# Shaping a minibinder for a sea anemone coagulation factor V

The target is coagulation factor V isoform X1 from Nematostella vectensis, possibly a single domain of it.

Target sequence: MPTEACSGPALGIENGRIEAAQMSQSSYAEDNPIYGPDRARLNIPSTPYGAQLKASDSDGGWFKIDLLNTHVITAFAMQGYGSTGSAARVTSFLISSSNDDAAWLSVAHTHGSPKIFPGNTDNTGILKTTFSPPVIGRYFKITTKTCSVYCSFRLEIYCCVKI

Starting binder: DHEIEELERLIDAFEKAPSKKLETQMVAILERQKDKYEGNLNIAIKTLIAMLQDAIAAPEDVNLSYLYKYITQLGRAIVKKMRQ

Backbone model:
């Protein structure tokens, strides 16, 4: 039986402890920075109700966080855009980590291929994904594989420990 | 500390050629060391032990390459912190 993984607190995307300068993304809907990564805070209560990538980034777009030092990341939570209008969510994605923002290690199946995680099935619900083994690194990246009509997201990351 | 230096040597050898022997040796050192540290470092050490035990228990035909990379990364971060 594997040892129970430690549960960890939220790192602070939602509450602002993770600063905007630590977050980046591959593109902005309409080339408009109003849809930038500071809108990717879980449960963000004001418009725009989410970060949003260009439609051309539905496969291969990304959102990245510089955690400033190595973290043991145990889980992450994701929502789509915070309204009930058009379908605006990431529906499948990849996870990777890095220590130097250059060499990336993808979360993979046992046979070595990158694991495609299921994403949100509605805009507003919180989908929590747990990692076993945990994801380890300074940089944490979500890469989109499929999106609904719009490629929008809000996030939180959970960490067992920072080193 | 002699055990911290030995742990680093084992991590280096493991990165080059993972083996259950190396995993077992690393667990032994980490189990002896863990109670010398508190807080986040203690938790990180326990996490590495669990990952190593998963690698030891895994069937021989399972590809563990990504787990090995995470073991190496966490091991190096722990050794760096132990030296501070």
């Amino acid at each position: 039986m594997p040892t129970e993984a430690c549960s960890g607190p939220a790192l602070g995307i939602e509450n602002g402890r993770i600063e905007a300068a630590q977050m980046s993304q591959s593109s902005y809907a309409e080339d408009n920075p109003i849809y930038g990564p500071d809108r990717a805070r879980l449960n963000i209560p004001s418009t725009p109700y989410g970060a949003q990538l260009k439609a051309s980034d539905s496969d291969g777009g990304w959102f990245k966080i510089d955690l400033l030092n190595t973290h043991v990341i145990t889980a992450f939570a994701m929502q789509g855009y915070g309204s009930t209008g058009s379908a605006a969510r990431v529906t499948s994605f990849l996870i990777s980590s890095s220590n130097d923002d250059a060499a990336w290690l993808s979360v993979a199946h046992t046979h070595g291929s990158p694991k495609i995680f299921p994403g949100n099935t509605d805009n507003t619900g919180i989908l929590k994904t747990t990692f076993s083994p945990p994801v380890i690194g300074r940089y944490f990246k979500i890469t989109t594989k499929t999106c609904s009509v719009y490629c929008s997201f809000r996030l939180e990351i959970y960490c067992c420990v920072k080193i | 500390d002699h055990e911290i230096e030995e742990l680093e040597r084992l991590i280096d050898a493991f990165e080059k050629a993972p083996s259950k022997k190396l995993e077992t040796q690393m667990v032994a050192i980490l189990e002896r060391q863990k109670d010398k540290y508190e807080g986040n470092l203690n938790i990180a050490i326990k996490t590495l032990i669990a990952m190593l035990q998963d690698a030891i228990a895994a069937p021989e035909d399972v590809n563990l390459s990504y787990l090995y990379k995470y073991i190496t990364q966490l091991g190096r971060a722990i050794v760096k912190k132990m030296r501070q």

Every structure here is predicted, and every binding outcome is computed from those structures rather than measured.

## Helix 3 and its neighbors on helix 4

In the model, do T47K and K69R tighten or loosen the complex, given that binder Thr47 grazes the target's Val72, Pro134 and Cys160, and Lys69 rests on its Leu105? They loosen it. No reliable pose emerges, so contacts cannot explain why.

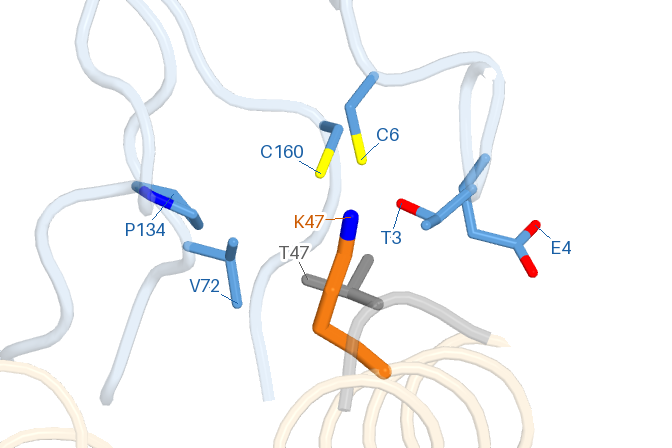
T47K near target Val72, Pro134 and Cys160, with the old side chain gray, the new one orange and target residues blue. Throughout, dashed lines are the polar contacts of just the one model drawn; the text follows the consensus of the predictions, so the two can differ.

Does predicted affinity rise or fall when T47K joins N63E, which replaces an asparagine lying against target His111? It falls, again with an uncertain pose. Both lysine variants suggest that charge suits those nonpolar neighbors poorly, though neither isolates T47K.

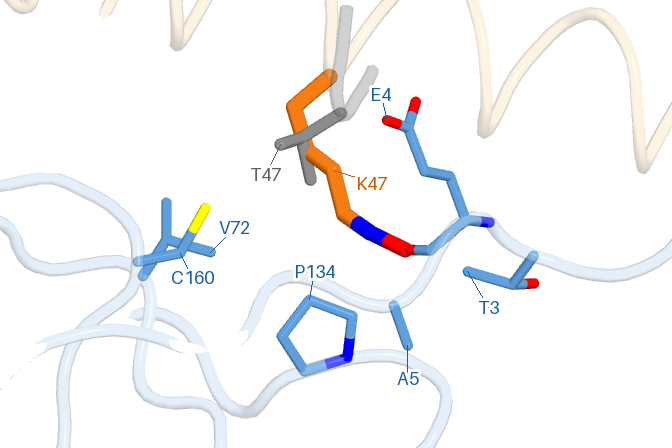
T47K with target Val72, Pro134 and Cys160.

Do D54A and K69L, replacing residues that brush target Pro2 and lean on Leu105 respectively, weaken or strengthen the modelled association? They weaken it. Without a dependable pose, the cause stays open, and the starting design remains the parent.

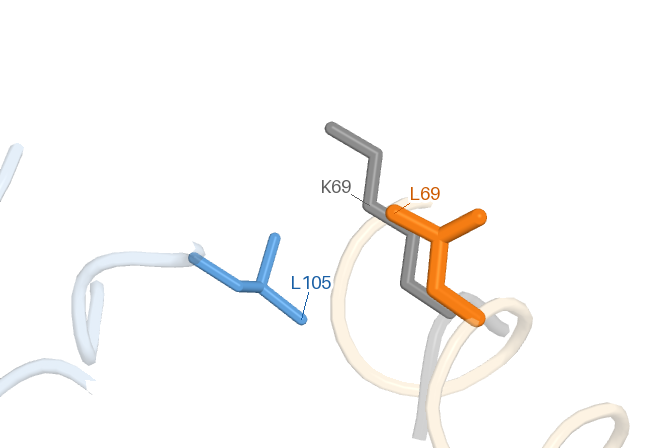
K69L beside target Leu105.

Binder Asn40 touches target Val161 and hydrogen-bonds to the Lys162 backbone, while Ala77 meets target Thr70 and Ile163. Would N40Q with A77G lose grip? No, the predicted grip stays about the same, and the parent stands. Glutamine preserves asparagine's contacts, while glycine only skims Ile163.

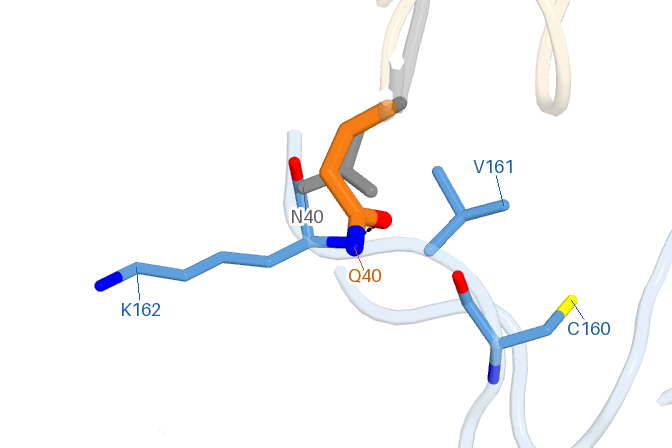
N40Q beside target Val161 and Lys162.

Does N40P, replacing that same hydrogen-bonding asparagine, bring stronger predicted binding? No, it roughly matches the parent and is not kept. Proline cannot donate a hydrogen bond, but the pose is too uncertain to show that the bond is dispensable.

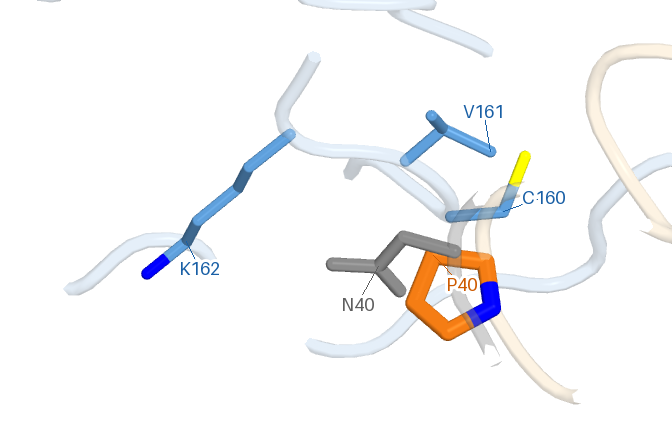
N40P with target Cys160, Val161 and Lys162.

## Helix 4 and the surface around target Leu105

Does Q73M, at a glutamine just within reach of target Asn99, Leu105 and Ile136, tighten or loosen the modelled complex? It tightens it and becomes the parent. Methionine settles against target Ser98, Asn99 and Ile136, probably because its flexible, nonpolar chain covers this surface better than an amide.

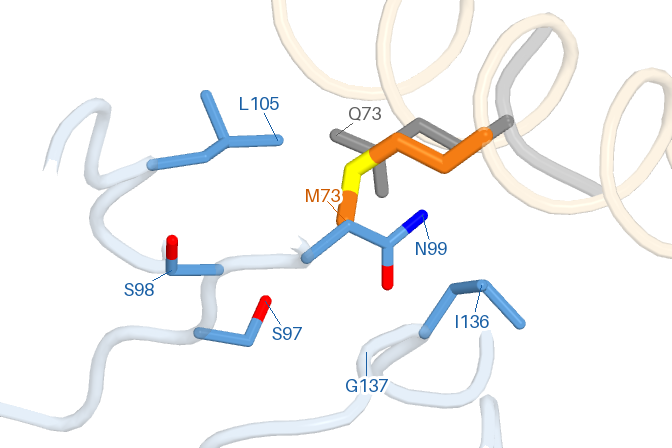
Q73M among target Ser98, Asn99, Leu105 and Ile136.

Is predicted affinity gained or lost with L67R and K69G, where leucine lies on target Pro133 and lysine on Leu105? It is gained by a wide margin, and both carry forward. Arg67 still meets Pro133, while Gly69 hardly reaches Leu105. Binder Tyr66 trades Pro133 for target Val107, and Thr47 and Asn63 pick up target Val72 and Gly112. The binder may be reseating, but neither substitution can be credited alone.

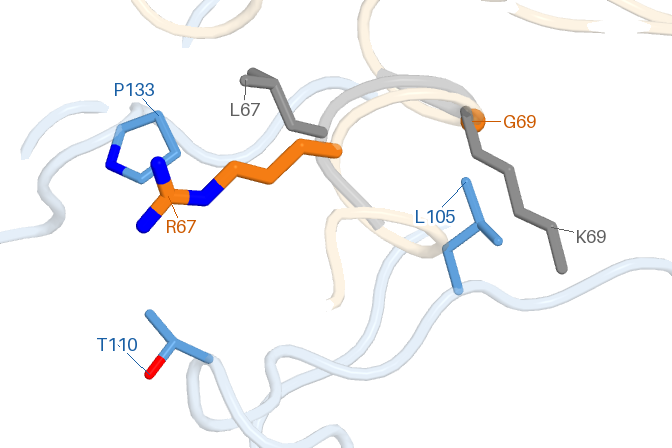
L67R and K69G with target Leu105 and Pro133.

Does Y66K, replacing the tyrosine across target Val107 and Ala108, weaken or strengthen the predicted association? It weakens it sharply. Lysine retains only Ala108, and the binder's neighboring loop loses contacts with target Thr110, including a backbone hydrogen bond. The broad ring probably steadies this region.

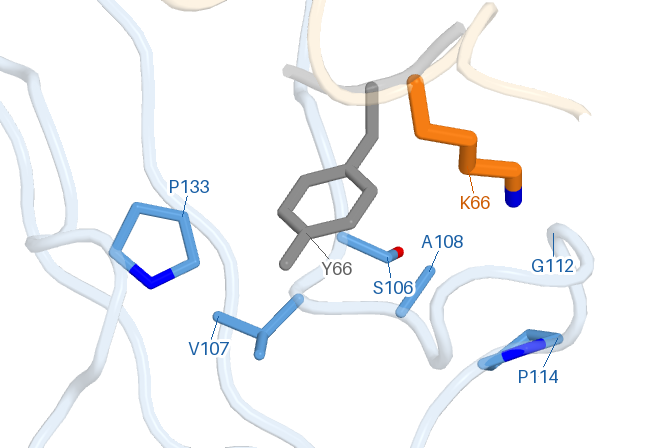
Y66K near target Val107 and Ala108.

Binder Ala17 has no lasting target contact, while Tyr70 hydrogen-bonds to target Ser97 and the Leu105 backbone and touches Leu105, Val135 and Ile136. Would A17R with Y70L lose grip? No, the modelled grip tightens, giving a new parent. Leu70 nestles among target Leu105, Pro133 and Ile136, and Tyr66 gains Leu105. Arg17 makes no steady contact, so leucine's fit is the likelier, though unisolated, cause.

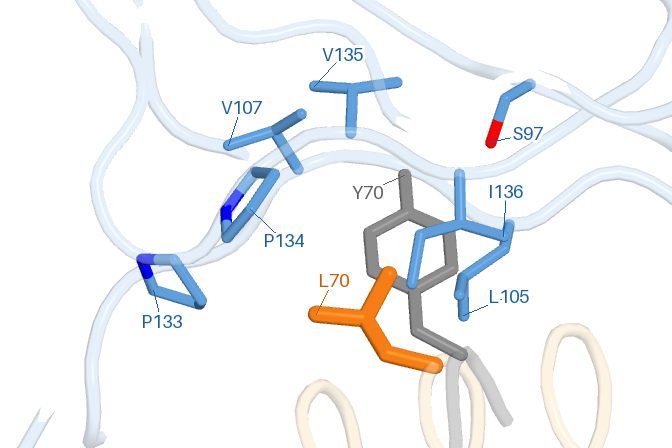
Y70L among target Ser97, Leu105, Pro133 and Ile136.

Do G69S and L74M, at a glycine skimming target Leu105 and a leucine against Ile136, bring stronger predicted binding? No, it weakens. Serine meets Leu105 and methionine adds target Val72 and Ile163, but binder Asn40 loses Val161 and its Lys162 hydrogen bond. The added bulk may shift the binder, with local gains costing contacts elsewhere.

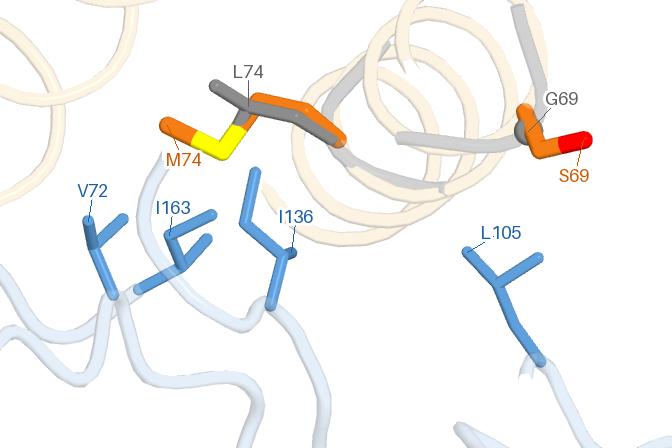
G69S and L74M with target Val72, Leu105, Ile136 and Ile163.

Do D54W and Y66H tighten or loosen the modelled complex, with Asp54 lacking a steady partner and Tyr66 spanning target Leu105 through Ala108? They loosen it greatly. Trp54 finds no stable contact, while His66 keeps most of tyrosine's neighbors and hydrogen-bonds to the target's Ser106 backbone. Contacts hardly explain the drop, though a smaller, more polar ring may cover this stretch poorly.

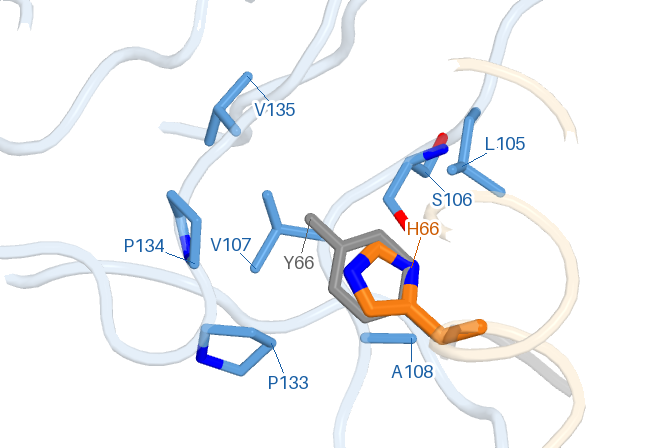
Y66H along target Leu105, Ser106, Val107 and Ala108.

## The interface's edges and the patch around target Ile136

Is predicted affinity gained or lost through D54E and I78V, when Asp54 has no regular partner and Ile78 merely brushes target Ile163? Neither, and the parent stays. Glu54 remains unengaged and Val78 makes the same faint contact, suggesting that both positions are peripheral.

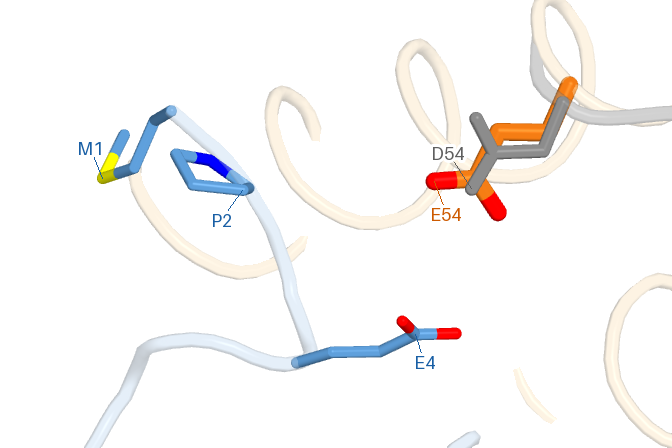
D54E near target Met1, Pro2 and Glu4.

Does L70M, replacing the leucine among target Leu105, Pro133 and Ile136, weaken or strengthen the modelled association? It does neither, so leucine stays. Methionine exchanges Pro133 for Val135, apparently filling the space about equally well.

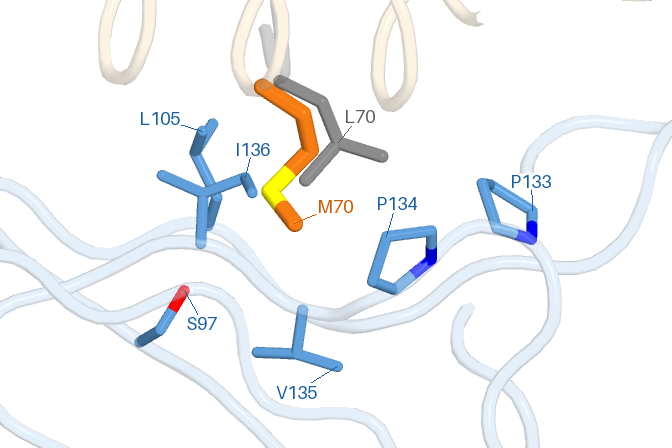
L70M with target Leu105, Pro133, Val135 and Ile136.

## Contacts along helices 3 and 4

Binder Asn40 touches target Val161 and Lys162 and hydrogen-bonds to the latter's backbone, while Thr47 now has no consistent contact. Would N40Q with T47I lose grip? No, the predicted grip tightens, and both enter the parent. Gln40 preserves the hydrogen bond, and Ile47 reaches target Val72 and Val161. Since N40Q appeared in a neutral pair earlier, isoleucine's nonpolar contacts are the more plausible cause.

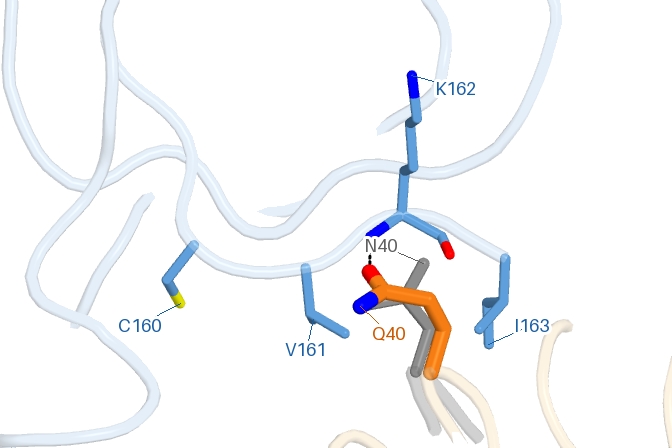
N40Q alongside target Val161, Lys162 and Ile163.

Does Y66S, replacing the ring along target Leu105 through Ala108, produce stronger predicted binding? No, it weakens. Serine only grazes target Ala108 and His109, and is probably too short to cover the stretch.

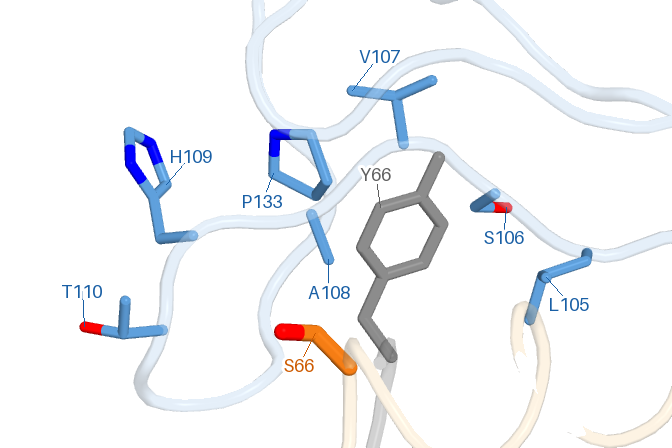
Y66S with target Leu105 through His109.

Binder Leu70 meets target Leu105, Pro133 and Ile136, while Met73 touches Ser98, Asn99, Leu105 and Ile136, its backbone hydrogen-bonding to Asn99. Do L70F and M73Y tighten or loosen the modelled complex? They loosen it. Phe70 swaps Pro133 for Val135, and Tyr73 hydrogen-bonds to the target's Ala103 backbone, with the Asn99 bond gone. Binder Tyr66 loses Leu105 and Ser106, suggesting that the new rings crowd it.

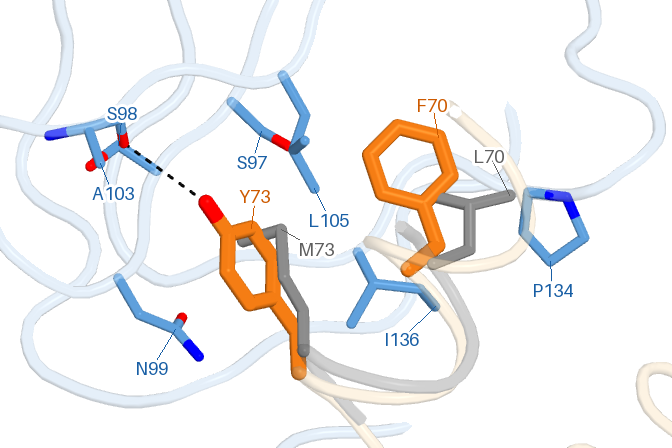
L70F and M73Y near target Asn99, Ala103, Leu105 and Ile136.

Does predicted affinity rise or fall with Q40D and Y66S, replacing the glutamine at target Val161 and Lys162 and the tyrosine along Leu105 through Ala108? It falls. Asp40 keeps glutamine's contacts, while Ser66 again has only a faint hold. Y66S alone fared similarly, so it could account for the loss.

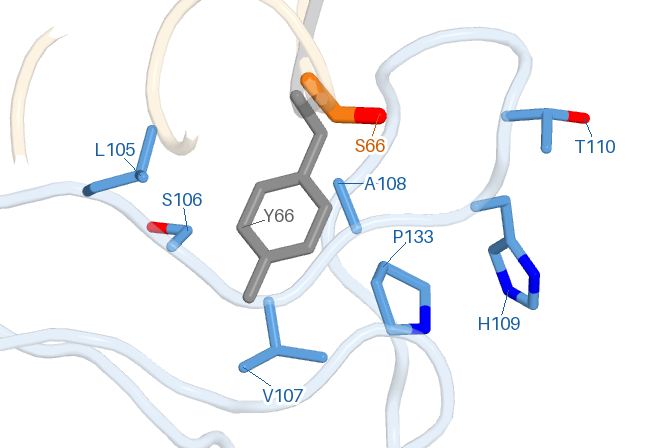
Y66S beside target Val107, Ala108 and His109.

Do Q40N and L70Q, changing the residues at target Val161 and Lys162 and at Leu105, Pro133 and Ile136 respectively, weaken or strengthen the modelled association? Neither, and the parent is retained. Asn40 keeps the same contacts. Gln70 gives up Pro133 but hydrogen-bonds to the target's Pro134 backbone, perhaps offsetting the cost of its polarity.

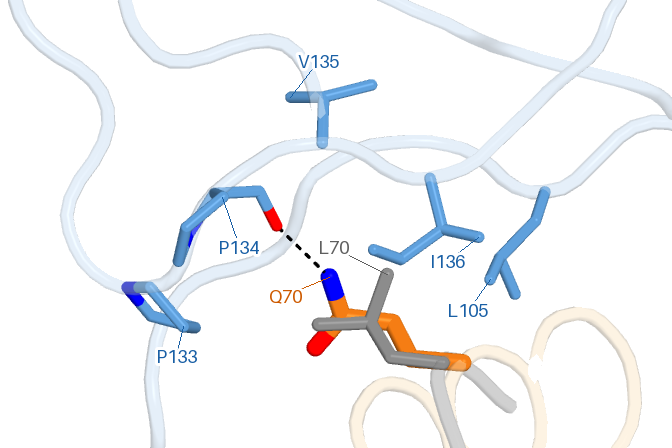
L70Q with target Leu105, Pro134 and Ile136.

## What this target wants

The best design carries A17R, N40Q, T47I, L67R, K69G, Y70L and Q73M. It is predicted to bind far better than the starting binder, with a confidently modelled interface.

Final binder: DHEIEELERLIDAFEKRPSKKLETQMVAILERQKDKYEGQLNIAIKILIAMLQDAIAAPEDVNLSYRYGLITMLGRAIVKKMRQ

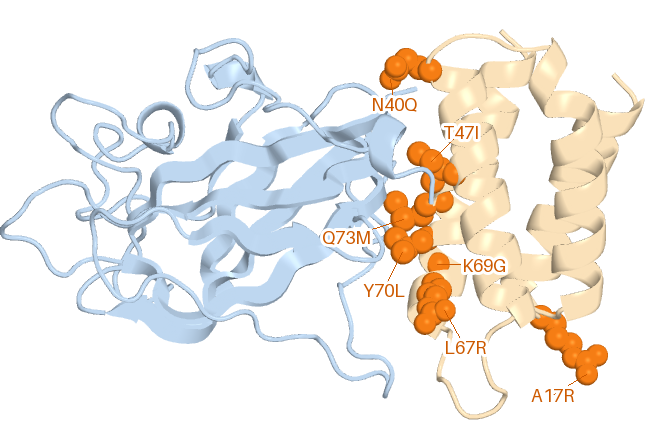
The final complex, with the target pale blue, the binder pale orange and side chains that differ from the start as orange spheres.

On helix 4, the predictions favor tyrosine at 66, lying along target Leu105 through Ala108. They favor a medium-sized side chain at 70, leucine or methionine, with glutamine tolerated in a paired change, and methionine at 73. Together with binder Leu74, these last two positions cover target Ile136. Arg67 and Gly69 are supported only as a pair.

On helix 3, the predictions favor a nonpolar residue at 47, such as isoleucine, facing target Val72 and Val161, with binder Ile43 and Met51 extending the hydrophobic face. Asparagine or glutamine at 40 can hydrogen-bond to the target's Lys162 backbone.

The predictions argue most clearly against replacing Tyr66. On evidence from paired substitutions, they also discourage lysine at 47, aromatic rings at both 70 and 73, and enlarging 69 while lengthening 74.